Interviewer: The target is a DUF4314 domain-containing protein from the Terrabacteria group: MEPFDLNAIEVNVEMDQNDSPVHIVWNDGRVFNIVSRGAVVPCPSKTGPELATVRDVFIAVGHGKTTRRSLICDNGIWSIVSVKK

The starting binder is an antibody Fv: VH: QVQLVQSGAEVKKPGASVKVSCKASGYTFDDYYIHWVRQAPGQGLEWVGWIYPDDGGTFYAQKFRGRVTMTRDTSISTAYMELSRLRSDDTAVYYCARIDAGSLDRQTGFDPWGRGTLVTVSS VL: QAVLTQPPSVSGAPGQRVTISCTGSSSNIGRDTYVHWYQQLPGTAPKLLIYENNKRPSGVPDRFSGSKSGTSASLAITGLQAEDEADYYCQSFDRSIREVVFGGGTQLTVL

Where do they meet?

Designer: Mainly around the target's Val25 to Phe32, two strands joined by a short loop, along with Glu10, Glu14, His63 and Arg69. Antibody residues carry H: or L: for the heavy or light chain, target residues have no prefix, and numbering is sequential along each chain. Every structure and outcome here reflects a computational prediction of the interface rather than a laboratory measurement.

Interviewer: With the start as the incumbent, what does H:glycine 102 to threonine do?

Designer: This CDR-H3 mutation is predicted to be neutral. Glycine grazes Val61, and threonine grazes Arg30 as well. Elsewhere, gains and losses appear to cancel: L:Arg31 forms a salt bridge with Glu10, for example, while H:Arg106 loses a backbone hydrogen bond to Arg30. Glycine stays.

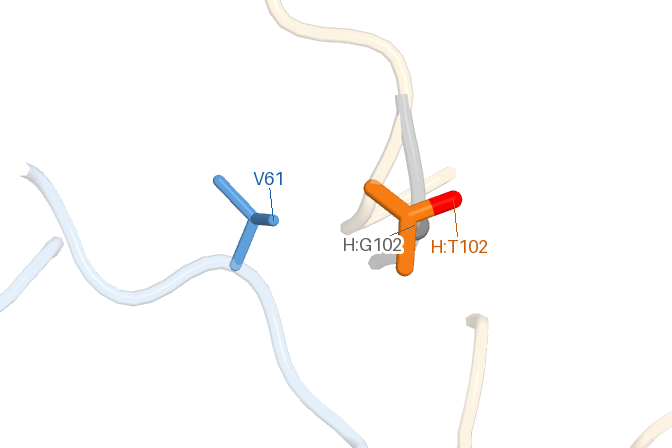
H:glycine 102 to threonine near Val61, with the old side chain in gray, the new one in orange and the target in blue. Throughout, dashed lines are the polar contacts of just the one model drawn; only those that persist from model to model count as bonds in the text.

Interviewer: And L:phenylalanine 93 to tryptophan, in CDR-L3?

Designer: Affinity is expected to stay about the same. Phenylalanine lies against Asn27, Asp28 and Gly29. The larger ring keeps those contacts and reaches Val25 to no evident advantage, so the incumbent stands.

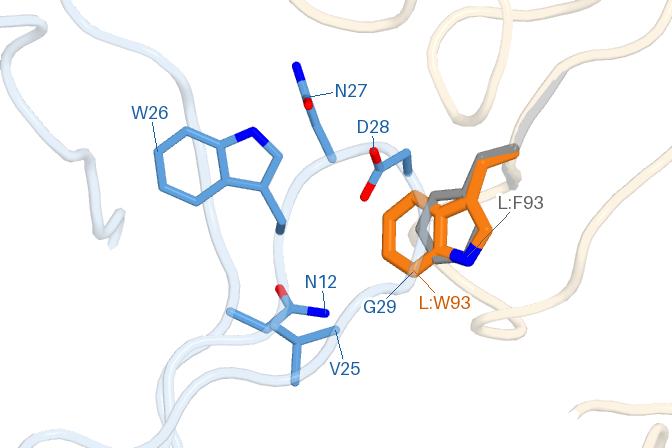
L:phenylalanine 93 to tryptophan, with the target's Asn12 and Val25 through Gly29.

Interviewer: What about H:leucine 104 to proline, in CDR-H3?

Designer: That is predicted to improve binding, and the mutant becomes the incumbent. Both residues nestle against Trp26, Phe32 and Val61 and make backbone hydrogen bonds to Trp26 and Arg30. Proline gives up leucine's contact with Arg69, so the contacts don't explain the gain. Its ring restricts the backbone and may hold the loop in a suitable shape.

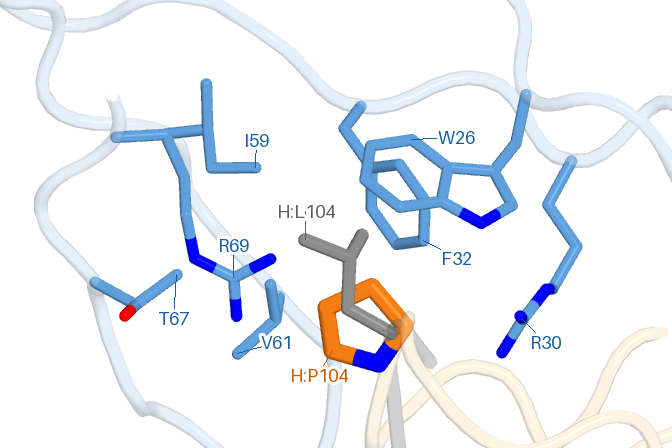
H:leucine 104 to proline, among target residues including Trp26, Arg30, Phe32, Val61 and Arg69.

Interviewer: Next door, how does H:serine 103 to asparagine fare?

Designer: It is predicted to be neutral. In the incumbent, serine only brushes Arg30. The mutant makes a backbone hydrogen bond to that residue, but this apparently adds little, and asparagine is not adopted.

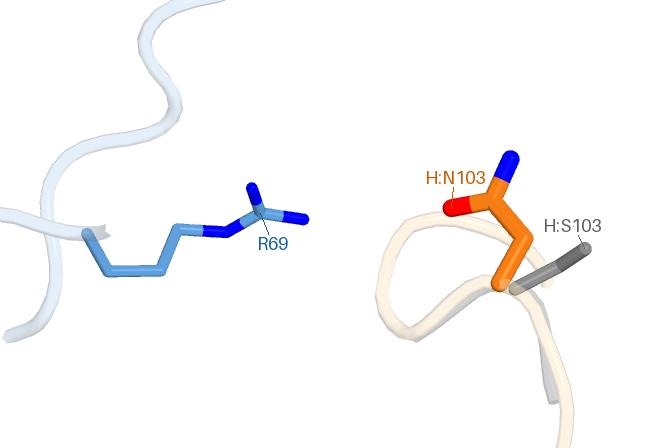
H:serine 103 to asparagine, shown with the target's Arg69.

Interviewer: What happens with L:phenylalanine 93 to asparagine?

Designer: It is predicted to be strongly deleterious, so phenylalanine stays. The mutant cannot be placed reliably on the target, which leaves its contacts unknown. Since tryptophan is tolerated, I infer that the turn from Asn27 to Gly29 needs a broad surface to rest against, which a small amide cannot supply.

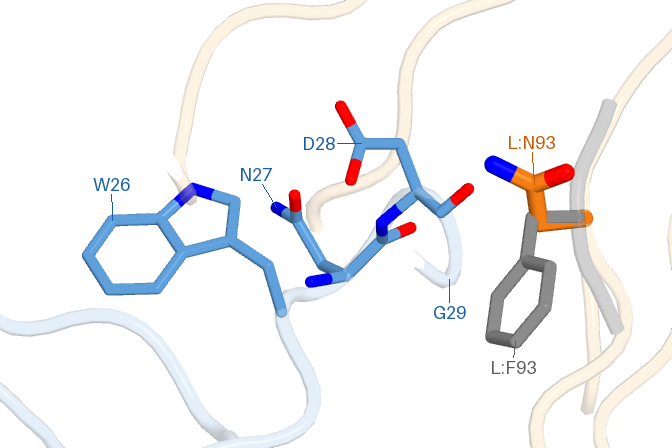
L:phenylalanine 93 to asparagine, overlaid on the incumbent's pose beside the target's Trp26 through Gly29.

Interviewer: And L:arginine 98 to phenylalanine, also in CDR-L3?

Designer: This one is expected to reduce affinity sharply and is dropped. Arginine forms a salt bridge with Glu14 and leans on Val25. Phenylalanine does neither, touching Asn12 instead. Leaving the glutamate without its positive partner is probably much of the cost.

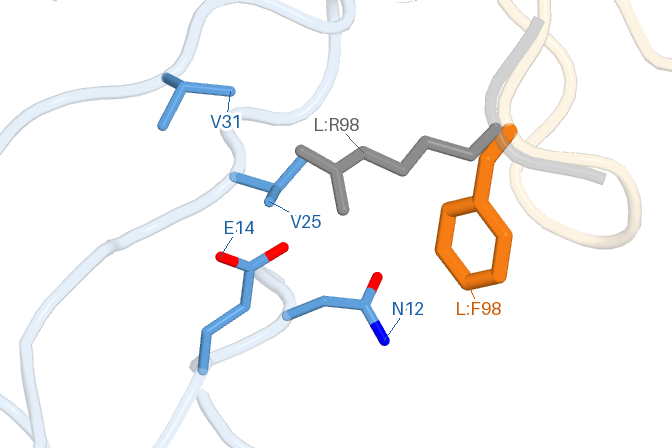
L:arginine 98 to phenylalanine, with the target's Asn12, Glu14, Val25 and Val31.

Interviewer: Back in CDR-H3, what of H:serine 103 to aspartate?

Designer: It is expected to enhance affinity, and it joins H:Pro104 in the incumbent. Where serine brushes Arg30, aspartate makes a backbone hydrogen bond to it and a salt bridge with Lys85, although H:Gly102 and L:Asp32 lose contacts. Asparagine is similar in size and makes that backbone bond without benefit, so the negative charge is the likely difference.

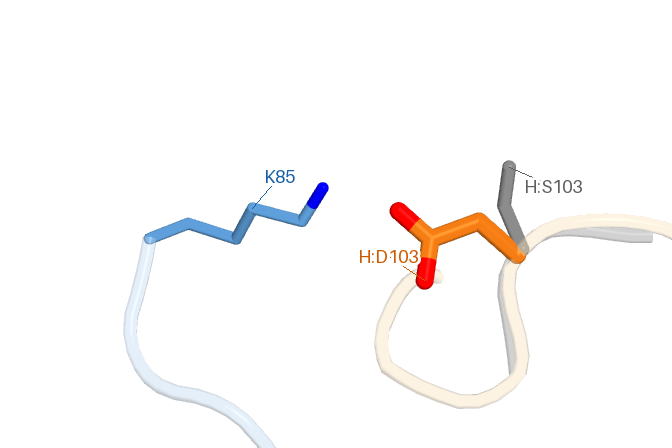
H:serine 103 to aspartate, shown with the target's Lys85.

Interviewer: How about H:aspartate 105 to asparagine, in the same loop?

Designer: The mutation is predicted to impair binding severely. Aspartate forms a salt bridge with Arg69, sits against Ser82, and hydrogen-bonds to both Ser82 and the Val83 backbone. Asparagine merely skims Ile9, Trp26, Arg69 and Ser82. With the shape so little changed, this network seems to depend on the carboxylate, which is kept.

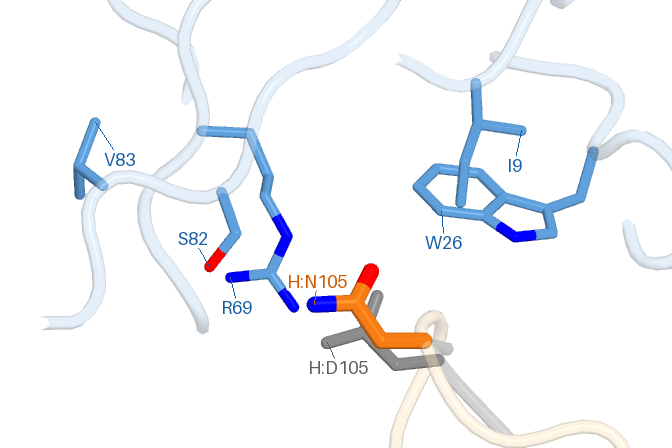
H:aspartate 105 to asparagine, with the target's Ile9, Trp26, Arg69, Ser82 and Val83.

Interviewer: In CDR-H1, what does H:tyrosine 32 to glycine do?

Designer: It is predicted to be deleterious, and tyrosine remains. The ring rests on His63, whereas glycine has no lasting contact with the target. H:Asp31 and H:Asp100 also lose contacts with His63, suggesting that the tyrosine helps organize this patch. L:Asp32 regains a hydrogen bond to the Glu10 backbone, evidently too little to compensate.

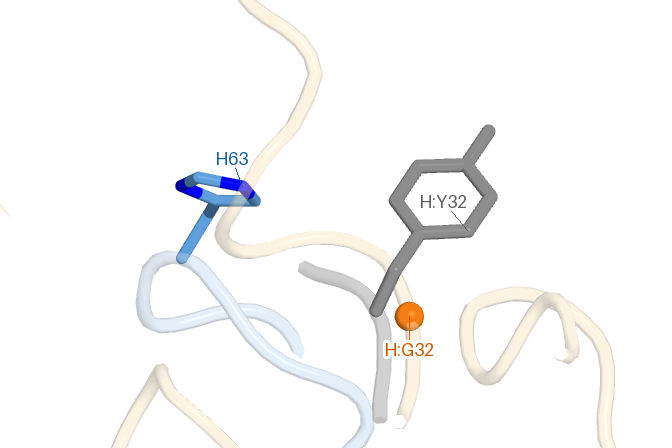
H:tyrosine 32 to glycine, shown with the target's His63.

Interviewer: And H:isoleucine 99 to tyrosine, at the base of CDR-H3?

Designer: That mutation is predicted to be beneficial and is carried forward. Isoleucine lies against Arg30. Tyrosine preserves that contact and extends to Asp28, pressing against it and forming a hydrogen bond. A long ring with a polar tip seems well suited to these charged neighbors.

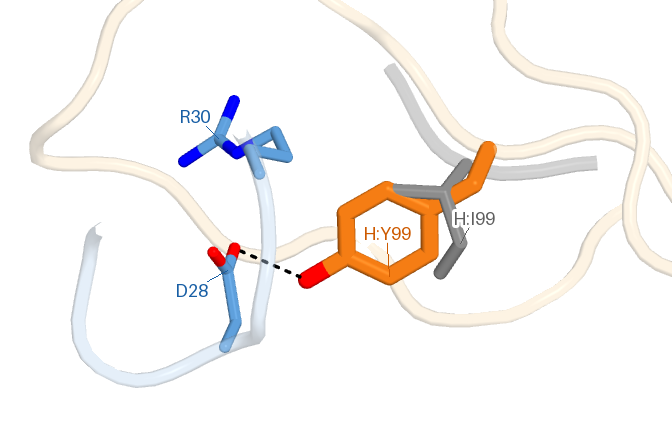
H:isoleucine 99 to tyrosine, with the target's Asp28 and Arg30.

Interviewer: What does H:glycine 102 to threonine do in this incumbent?

Designer: Again it is predicted to be neutral, and glycine stays. Here glycine has a backbone hydrogen bond to Arg30, while threonine just grazes Val61 and Gly62. H:Tyr32 and H:Asp100 lose contacts with His63, and H:Ala101 loses its backbone bond to Gly62. The contacts don't explain why these losses cost so little.

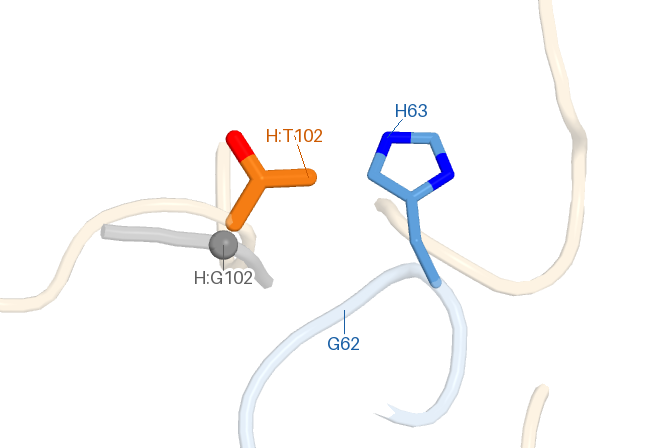
H:glycine 102 to threonine, with the target's Gly62 and His63.

Interviewer: How does nearby H:aspartate 100 to glycine compare?

Designer: It is expected to reduce affinity, so the incumbent holds. Aspartate hydrogen-bonds to His63 and, through its backbone, to Arg30. Glycine hardly reaches Arg30, and contacts from H:Asp31, H:Tyr32 and H:Ala101 to Gly62 or His63 are lost. Several of these also vanish in the neutral threonine mutant, so added loop flexibility may be part of the penalty.

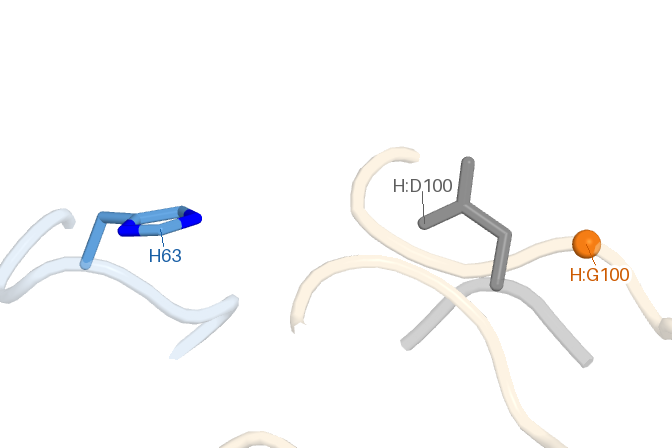
H:aspartate 100 to glycine, shown with the target's His63.

Interviewer: What about H:tyrosine 99 to leucine?

Designer: Leucine is predicted to impair binding and is set aside. Like isoleucine, it meets Arg30 but offers Asp28 neither packing nor a hydrogen bond. L:Asp32 picks up a contact with Ile9, which doesn't appear to make up the difference.

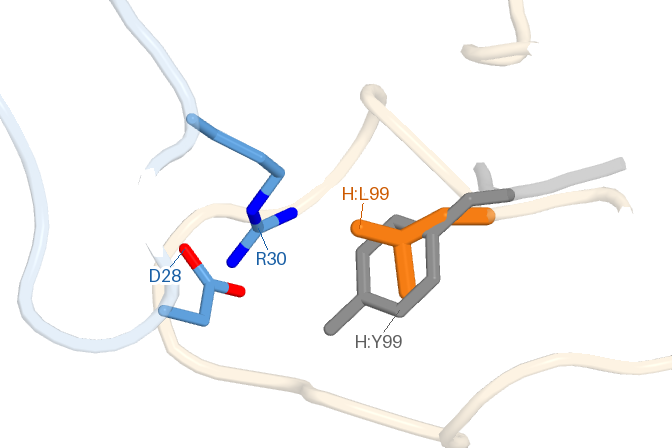
H:tyrosine 99 to leucine, with the target's Asp28 and Arg30.

Interviewer: And H:tyrosine 99 to asparagine?

Designer: This is also predicted to be deleterious, leaving tyrosine in place. Asparagine loses Asp28 and has only a glancing contact with Arg30. Its amide can donate hydrogen bonds, but the side chain is probably too short to span the two residues.

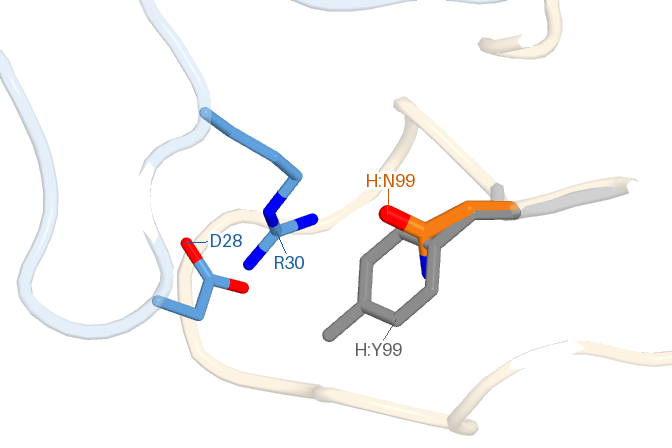
H:tyrosine 99 to asparagine, with the target's Asp28 and Arg30.

Interviewer: In CDR-L1, what comes of L:aspartate 32 to asparagine?

Designer: Binding is predicted to be essentially unchanged, so aspartate stays. Both residues make a backbone hydrogen bond to Asn27, and asparagine adds a bond to the Ala8 backbone. The shared contact needs no side-chain charge, which may explain the tolerance.

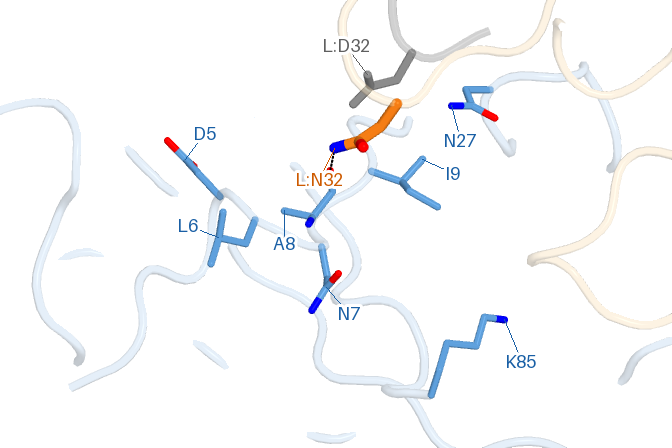
L:aspartate 32 to asparagine, with the target's Asp5 through Ile9, Asn27 and Lys85.

Interviewer: Which design is best overall?

Designer: The incumbent carrying H:Tyr99, H:Asp103 and H:Pro104, a combination predicted to improve binding greatly over the start, with a confidently modelled interface: VH: QVQLVQSGAEVKKPGASVKVSCKASGYTFDDYYIHWVRQAPGQGLEWVGWIYPDDGGTFYAQKFRGRVTMTRDTSISTAYMELSRLRSDDTAVYYCARYDAGDPDRQTGFDPWGRGTLVTVSS VL: QAVLTQPPSVSGAPGQRVTISCTGSSSNIGRDTYVHWYQQLPGTAPKLLIYENNKRPSGVPDRFSGSKSGTSASLAITGLQAEDEADYYCQSFDRSIREVVFGGGTQLTVL

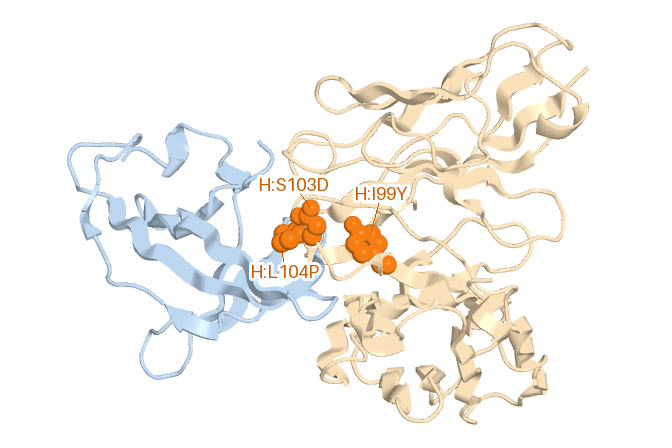
The whole final complex, with the target in pale blue, the binder in pale orange and the side chains that differ from the start as orange spheres.

Interviewer: So what does this target want from a binder?

Designer: The predictions favor aromatic rings around the target's Asp28 turn: phenylalanine or tryptophan at L:93, and tyrosine at H:99 to reach both Asp28 and Arg30. They prefer proline at H:104, against the hydrophobic patch of Trp26, Phe32 and Val61, and they favor keeping H:Tyr32 and H:Asp100 beside His63.

They also favor matched charges, with H:Asp105 facing Arg69 and L:Arg98 facing Glu14. Aspartate is preferred at H:103 too, though its Lys85 salt bridge is not among the final design's main contacts, so that explanation is less secure.

The largest predicted penalties come from replacing H:Asp105 or L:Arg98 with an uncharged residue, or L:Phe93 with a small polar one. Glycine at H:32 or H:100 is disfavored, as are aliphatic or short side chains at H:99. Threonine at H:102 and asparagine at L:32 are tolerated but bring no predicted gain.